Our target is a ferric uptake regulation protein, or possibly one domain of it, from a member of the Zixibacteria: MHKTLGTFAKYLKAQKLKFTKERGAVLQEMFLHRGHLEAEDLLYSLRRKKKGASRATVYRTLELLMDSGIVRKVDLGHGHSHYELVLDHPHHEHMVCVNCGKVLEFSDKKIEMALKRLCKKSRFEHTSHHFQVFGYCDKCRRTKTQEE

Our starting point is an 81-residue minibinder: DLFRSLYDVVYVRRIMLERALFMLEHNLNETEEDLENGEISRAEAIRRARRAVRDYIADVEDAIDDFRRRLRRTFEEAERQ

Modelled complex:
């Protein structure tokens, strides 16, 4: 976390912006949620802790974090977006439950090797990748089966 | 299960304390630079330094309170199972 705070402080200084308590609190919440969460969950969490960040401040801080390369936005479909830390959260793929919205993270070396092989075969120099699996979690799968 | 939960609580404490210390050091360094550049008076630099230290102490106290609450919750949950 210290490196990421230093990177953000340097970026803010270059933009002639202050590293406010509110901006630090947003970044702290990202780390507390293991580097990923929706903006509305972030807002809710900050309000509970009386760290009083406005909706505008939270979204602006997320924009600054994205512009600095510290955070990336991930589209999970259905109009929902996820924000994740790039530096402290290595590539994790997502399984998304289409019924309840539960997100399961996974990483698999065989998938990583397959992607590298496909890129090499096509003479494509990849820098990153991201993909999602959509379906039903165990709870929703059992409920869906019973209703059908 | 118990120990995984305890390690998560320790992780949260580490994150909160790391930010608190970083912000203290950052704010003191910015104040020193502004003083050396002639942008603020010595009296203003002292006021800013006192505020930075006060904010740090409050952040550490918040971290300890959060740690205590999470530990209590963790042990209570473990005792129910």
């Amino acid at each position: 976390m210290h490196k990421t705070l230093g990177t953000f402080a340097k970026y803010l200084k270059a933009q002639k912006l202050k590293f406010t308590k509110e901006r630090g609190a947003v970044l702290q919440e990202m780390f507390l949620h293991r580097g990923h969460l929706e903006a509305e969950d972030l807002l809710y969490s900050l309000r509970r802790k009386k760290k009083g960040a406005s909706r505008a401040t939270v979204y602006r801080t997320l924009e600054l974090l994205m512009d600095s390369g510290i955070v990336r936005k991930v589209d999970l479909g259905h109009g929902h977006s996820h924000y994740e830390l790039v530096l402290d959260h290595p590539h994790h793929e997502h399984m998304v439950c289409v019924n309840c919205g539960k997100v399961l993270e996974f990483s698999d070396k065989k998938i990583e090797m397959a992607l590298k092989r496909l890129c090499k075969k096509s003479r494509f120099e990849h820098t990153s990748h991201h993909f999602q699996v959509f379906g039903y979690c165990d709870k929703c799968r059992r409920t869906k089966t019973q209703e059908e | 299960d118990l120990f995984r939960s305890l390690y998560d609580v320790v992780y949260v404490r580490r994150i909160m304390l790391e930010r608190a210390l970083f912000m203290l050091e950052h704010n003191l360094n910015e104040t020193e630079e502004d003083l050396e550049n002639g942008e603020i008076s010595r009296a203003e630099a002292i006021r800013r330094a006192r505020r930075a230290v006060r904010d740090y102490i409050a952040d550490v106290e918040d971290a300890i309170d959060d740690f205590r609450r999470r530990l209590r919750r963790t042990f209570e949950e473990a005792e129910r199972q």

The site combines helices and loops. The binder's first helix lies across the target's Met1, Leu5, Phe19, Phe31 and Leu32, while acidic binder residues pair with the target's Lys13, Lys21, Arg34 and Lys51. All the structures and binding effects we will discuss are computed, and none has been tested experimentally.

## Positions 11 and 12

When we change both tyrosine 11 and valine 12 to tryptophan, predicted binding drops steeply. Tyr11 normally hydrogen-bonds to the backbone of target Phe31 and rests against Arg34, while Val12 meets Leu32. The variant has no reliable placement on the target. The added bulk may not fit, though we cannot separate the mutations.

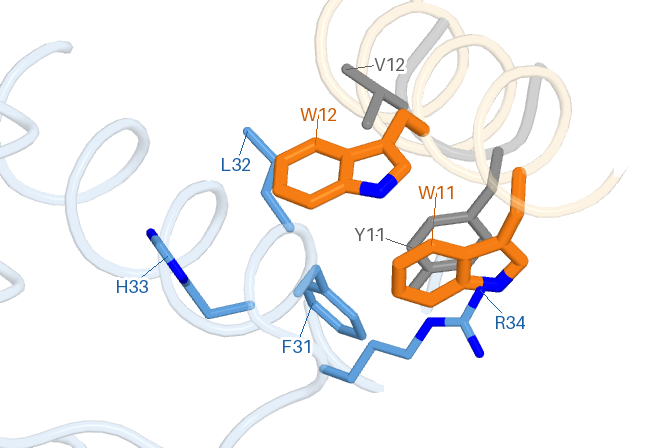
Tryptophans 11 and 12 near target Phe31, Leu32 and Arg34, with old side chains gray, new ones orange and target residues blue. Dashes in these pictures mark polar contacts in a single prediction; the discussion ignores those that don't recur across predictions.

## Positions 15 and 70

If we mutate isoleucine 15 and arginine 70 to valine, binding is likely to be comparable. Val15 reaches the same greasy patch as isoleucine: the target's Met1, Phe31 and Leu32. Val70 removes a positive charge near target Lys49, with no evident net benefit. We keep the starting design as the incumbent.

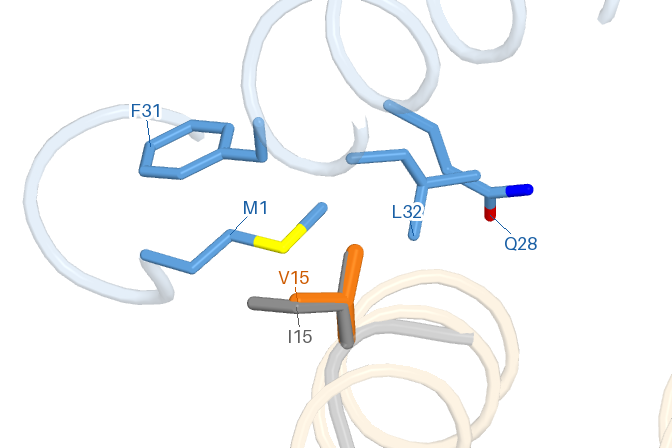
Isoleucine 15 to valine, beside target Met1, Phe31 and Leu32.

## Position 19

With arginine 19 to leucine, the binder is expected to bind more tightly. Arginine lay against target Gly24 and Gln28, hydrogen-bonding to the latter, but brought its charge close to Lys51. Leucine gives up that bond, keeps the packing and adds Met1 and Leu5. Greater hydrophobic contact and less repulsion plausibly explain the gain. Target Lys21 also switches partners, from binder Asp55 to Asp59. This becomes the incumbent.

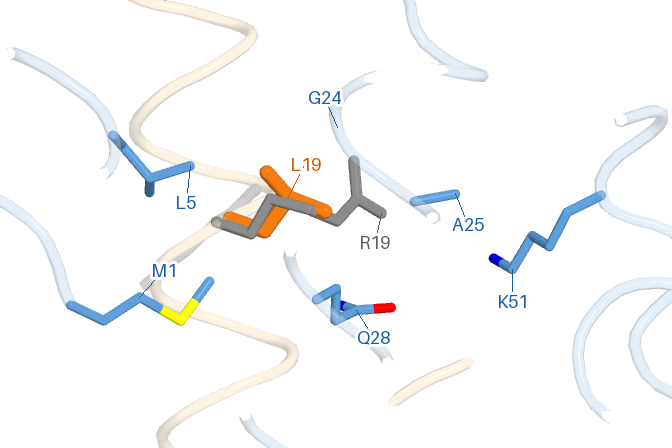
Arginine 19 to leucine, among target Met1, Leu5, Gly24, Gln28 and Lys51.

## Positions 15 and 18

Adding isoleucine 15 to glutamine and glutamate 18 to phenylalanine should make binding far weaker. No dependable complex emerges. Glutamine puts a polar amide where isoleucine covered a hydrophobic patch, and phenylalanine adds a ring where glutamate only grazed target Met1, His2 and Leu5. Either could be responsible.

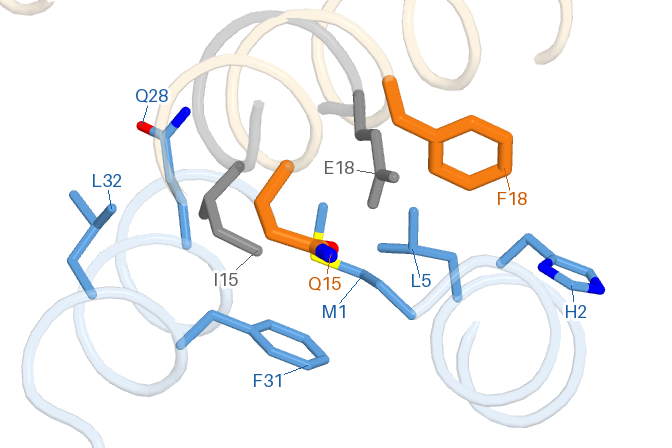
Isoleucine 15 to glutamine and glutamate 18 to phenylalanine, near target Met1, His2, Leu5, Phe31 and Leu32.

## Positions 22 and 27

The variant with phenylalanine 22 to tryptophan and asparagine 27 to serine is predicted to be a weaker binder than the incumbent. Trp22 retains target Leu5, Ala9 and Phe19 but trades Gly6 for His2, so the larger ring may sit less snugly. Ser27 loses asparagine's faint touch on Phe19, and binder Glu30 loses its salt bridge to target Lys13.

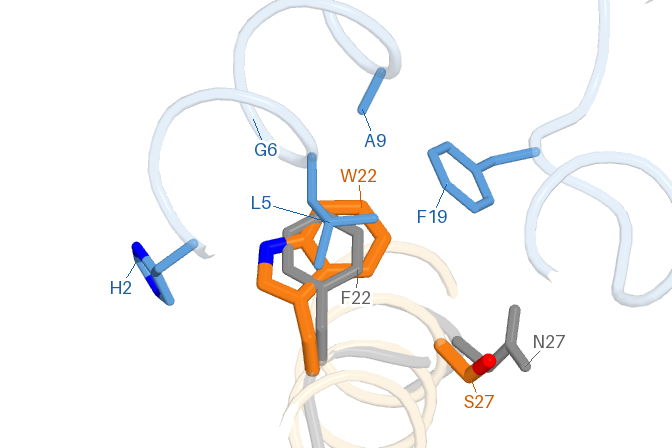
Phenylalanine 22 to tryptophan and asparagine 27 to serine, with target His2, Leu5, Gly6, Ala9 and Phe19.

## Positions 12 and 18

With valine 12 to alanine and glutamate 18 to threonine, what happens to predicted binding is that it goes up. Alanine pulls back from target Leu32, while threonine settles against Met1, which glutamate only brushed. Smaller side chains may let the helix seat better, but neither mutation is tested alone. Both go into the new incumbent.

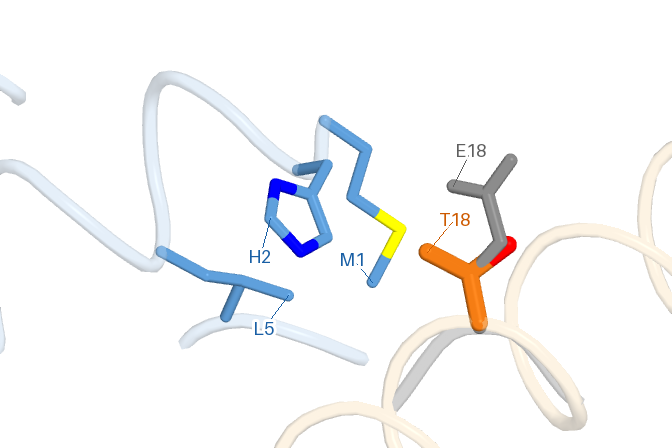
Glutamate 18 to threonine, beside target Met1, His2 and Leu5.

## Position 73

If arginine 73 is changed to glutamine, binding is likely to stay much the same. Neither side chain, on the binder's second helix, makes lasting contact with the target, so the incumbent stands.

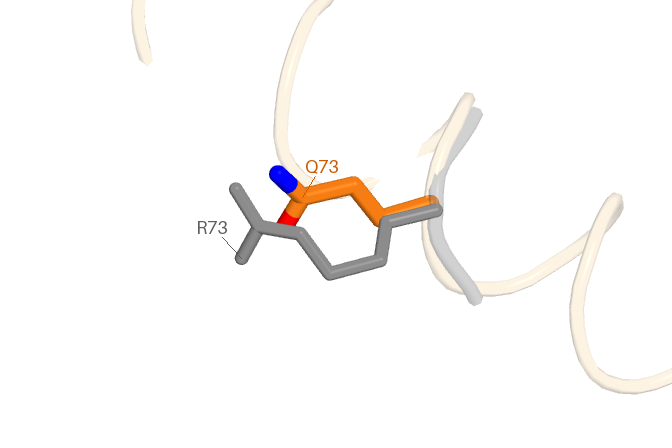
Arginine 73 to glutamine, with no target residue close enough to draw.

## Positions 11 and 26

With tyrosine 11 to tryptophan and histidine 26 to tyrosine, the binder is expected to bind about as tightly. Trp11 loses the backbone hydrogen bond but packs against target Phe31, Leu32 and Arg34. Tyr26 keeps histidine's contact with target Phe19, hydrogen-bonds to its backbone and reaches Ala9, while binder Glu30 gains a salt bridge to Lys18. These extra contacts bring no net gain, and we keep the incumbent. Since Trp11 is tolerated here, suspicion for our first result shifts toward Trp12, although the background differs.

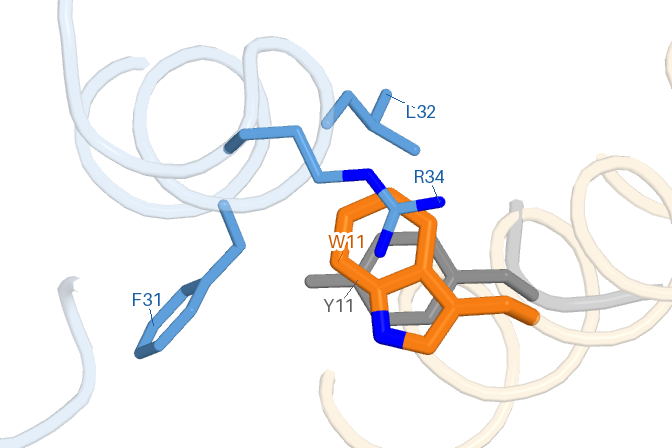
Tyrosine 11 to tryptophan, against target Phe31, Leu32 and Arg34.

## Positions 12 and 22

Introducing alanine 12 to proline and phenylalanine 22 to lysine should weaken binding drastically. The variant finds no convincing position on the target. Proline tends to disrupt helices, and lysine puts a charge where the ring covered target His2, Leu5, Gly6, Ala9 and Phe19. Both are plausible causes.

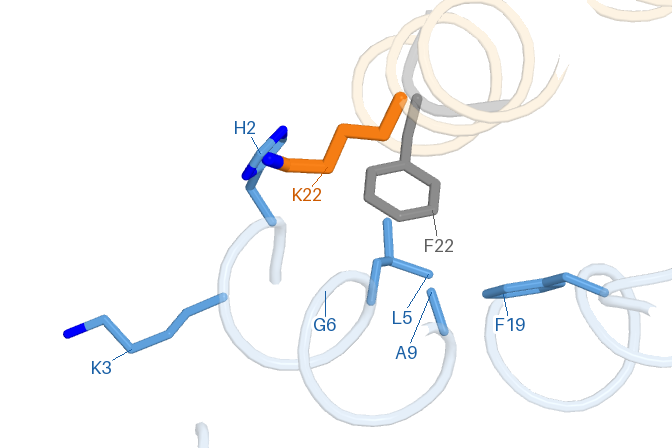
Phenylalanine 22 to lysine, laid onto the earlier design's pose near target His2, Leu5, Gly6, Ala9 and Phe19.

## Positions 15 and 22

The variant with isoleucine 15 to leucine and phenylalanine 22 to methionine is a far weaker binder than the incumbent, by prediction. Both replacements are hydrophobic, yet the docking becomes uncertain. Shape may matter: leucine branches differently from isoleucine and valine, and methionine lacks a flat ring. We cannot say which change costs more.

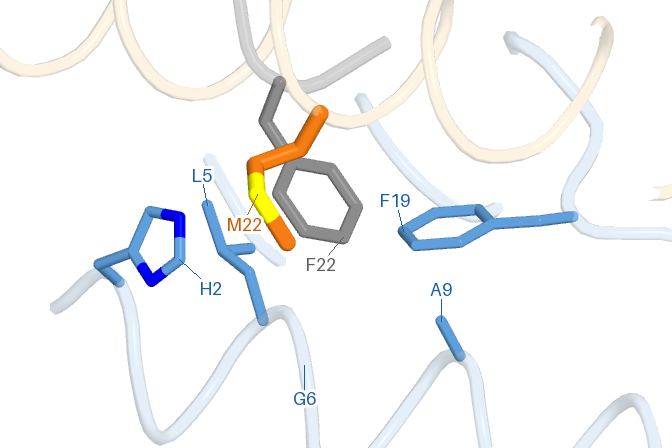
Phenylalanine 22 to methionine, near target Leu5, Gly6, Ala9 and Phe19.

## Positions 8 and 26

When we change aspartate 8 to asparagine and histidine 26 to glutamate, predicted binding goes down. The salt bridge from position 8 to target Arg34 becomes just a hydrogen bond. Glu26 leaves target Phe19 and only skims Ala9, and binder Glu30 swaps Lys13 for Lys18. The lost charge pairing and lost ring contact could both contribute.

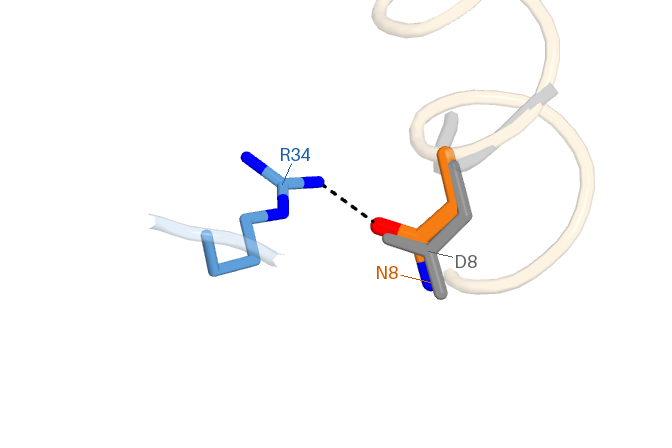
Aspartate 8 to asparagine, facing target Arg34.

## Positions 11 and 19

If we make tyrosine 11 to arginine together with leucine 19 to valine, binding is likely to be better. Arg11 preserves the hydrogen bond to the target's Phe31 backbone and the packing against Arg34, despite their like charges. Val19 keeps target Leu5 and Gln28 and exchanges Gly24 for Phe31. That may be a closer hydrophobic fit, but the credit belongs to the pair, which we carry forward as the incumbent.

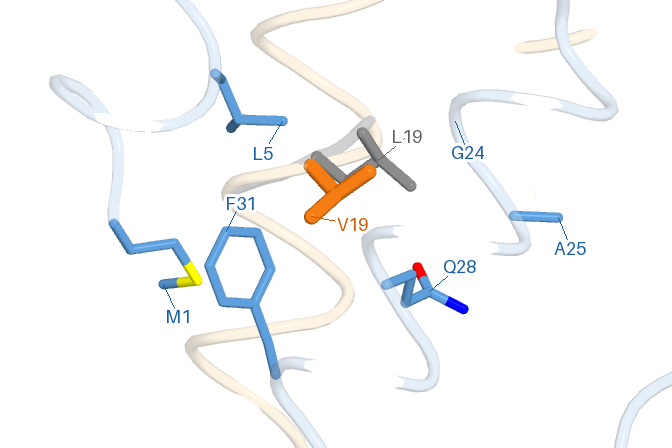
Leucine 19 to valine, among target Leu5, Gly24, Gln28 and Phe31.

## Positions 19 and 30

With valine 19 to lysine and glutamate 30 to isoleucine, the binder is expected to bind much less tightly. No trustworthy arrangement remains. Lysine brings charge to valine's place by target Leu5 and Phe31, and isoleucine cannot keep glutamate's salt bridge to Lys13. Our starting design docked with arginine at 19, so positive charge there is probably not the whole explanation.

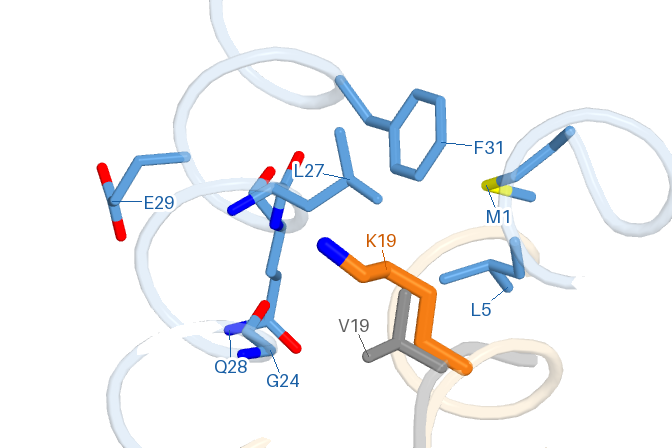
Valine 19 to lysine, laid onto the earlier design's pose near target Leu5, Gln28 and Phe31.

## Position 5

Adding serine 5 to glycine should make essentially no difference to binding. Glycine can loosen a helix, but neither residue holds onto the target here. We retain the incumbent.

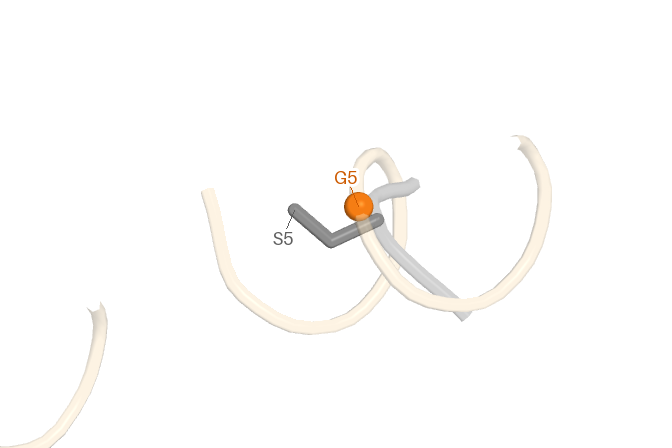
Serine 5 to glycine, with no target residue near enough to show.

## Positions 4 and 68

The variant with arginine 4 to alanine and arginine 68 to lysine is predicted to bind much like the incumbent. Neither position engages the target consistently, before or after, and we leave both mutations behind.

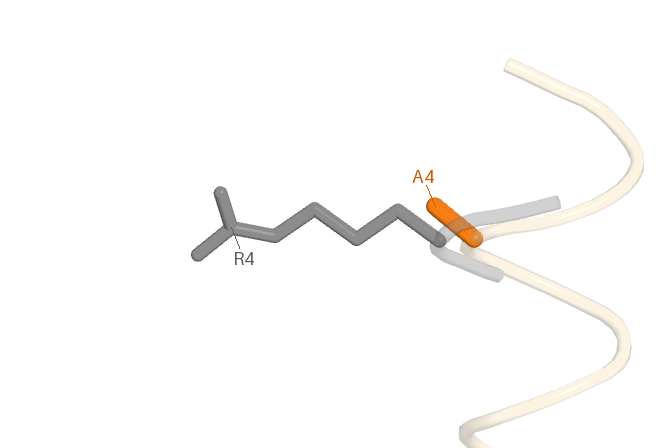
Arginine 4 to alanine, with no target residue within drawing range.

## Position 4

With arginine 4 to alanine alone, predicted binding stays put. Again there is no steady contact to lose, which suggests the previous pair was not hiding opposing effects. The incumbent is unchanged.

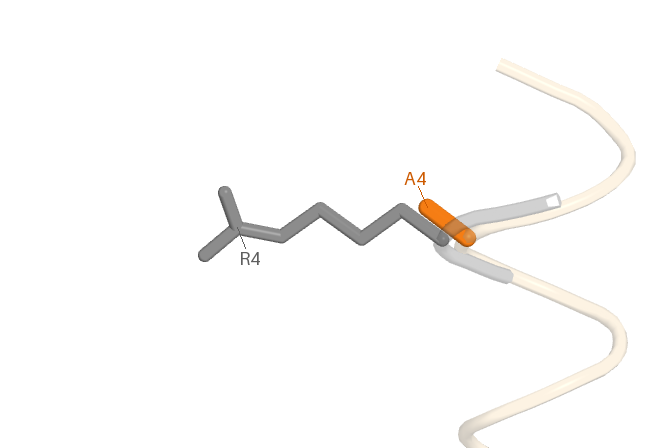
Arginine 4 to alanine on its own, with no target residue close enough to appear.

## Positions 18 and 19

If we mutate threonine 18 to glutamate and valine 19 to methionine, binding is likely to be comparable. Glu18 now rests on target Met1 as threonine did, so threonine may not be essential. Met19 keeps target Leu5 and Gln28, loses Phe31, and reaches Met1, Gly24 and Leu27. Its wider reach does not displace the incumbent.

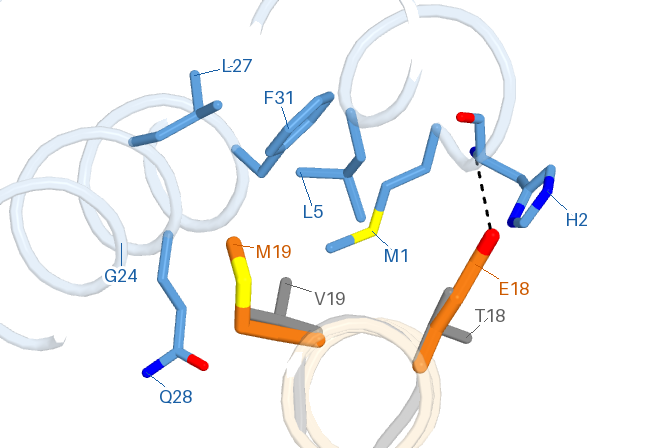
Valine 19 to methionine and threonine 18 to glutamate, with target Met1, Leu5, Gly24, Leu27, Gln28 and Phe31.

## What this target wants

Our best design carries Arg11, Ala12, Thr18 and Val19. It is predicted to bind far better than the starting design, through a confidently modeled interface: DLFRSLYDVVRARRIMLTVALFMLEHNLNETEEDLENGEISRAEAIRRARRAVRDYIADVEDAIDDFRRRLRRTFEEAERQ

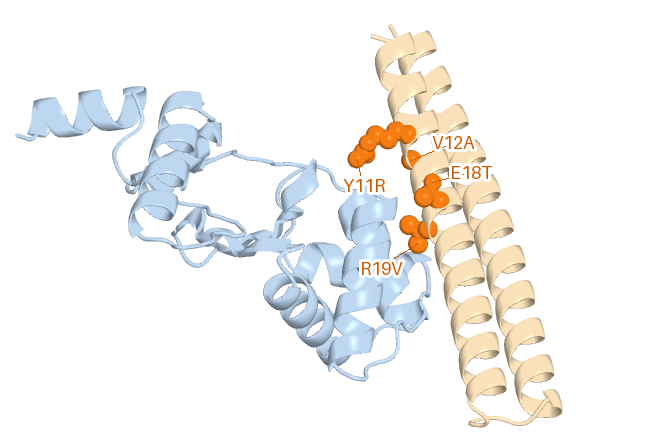
The final complex, with the target pale blue, the binder pale orange and side chains that differ from the start as orange spheres.

The predictions favor a well-fitted hydrophobic stripe along the binder's first helix. Position 15 suits isoleucine or valine, and 19 suits valine, leucine or methionine; replacing arginine there is our one gain from a single mutation. Keep phenylalanine at 22, since every replacement, always paired with another mutation, fared worse. Met16 and Met23 extend the stripe but were never varied.

Around it, the models favor a small residue at 12, a side chain at 18 that can rest on target Met1, and a ring at 26 against target Phe19. Position 11 accepts arginine or an aromatic residue beside target Phe31 and Arg34. At the rim, they favor keeping binder Asp8 opposite target Arg34, Glu30 and Glu33 opposite Lys13, and Asp62 opposite Lys51, though none was tested alone.

The paired results caution against bulk or proline at 12, glutamine or even leucine at 15, and positive charge at 19 or 22. Changes at binder positions 4, 5, 68 and 73, which make no steady contact, are predicted to offer little.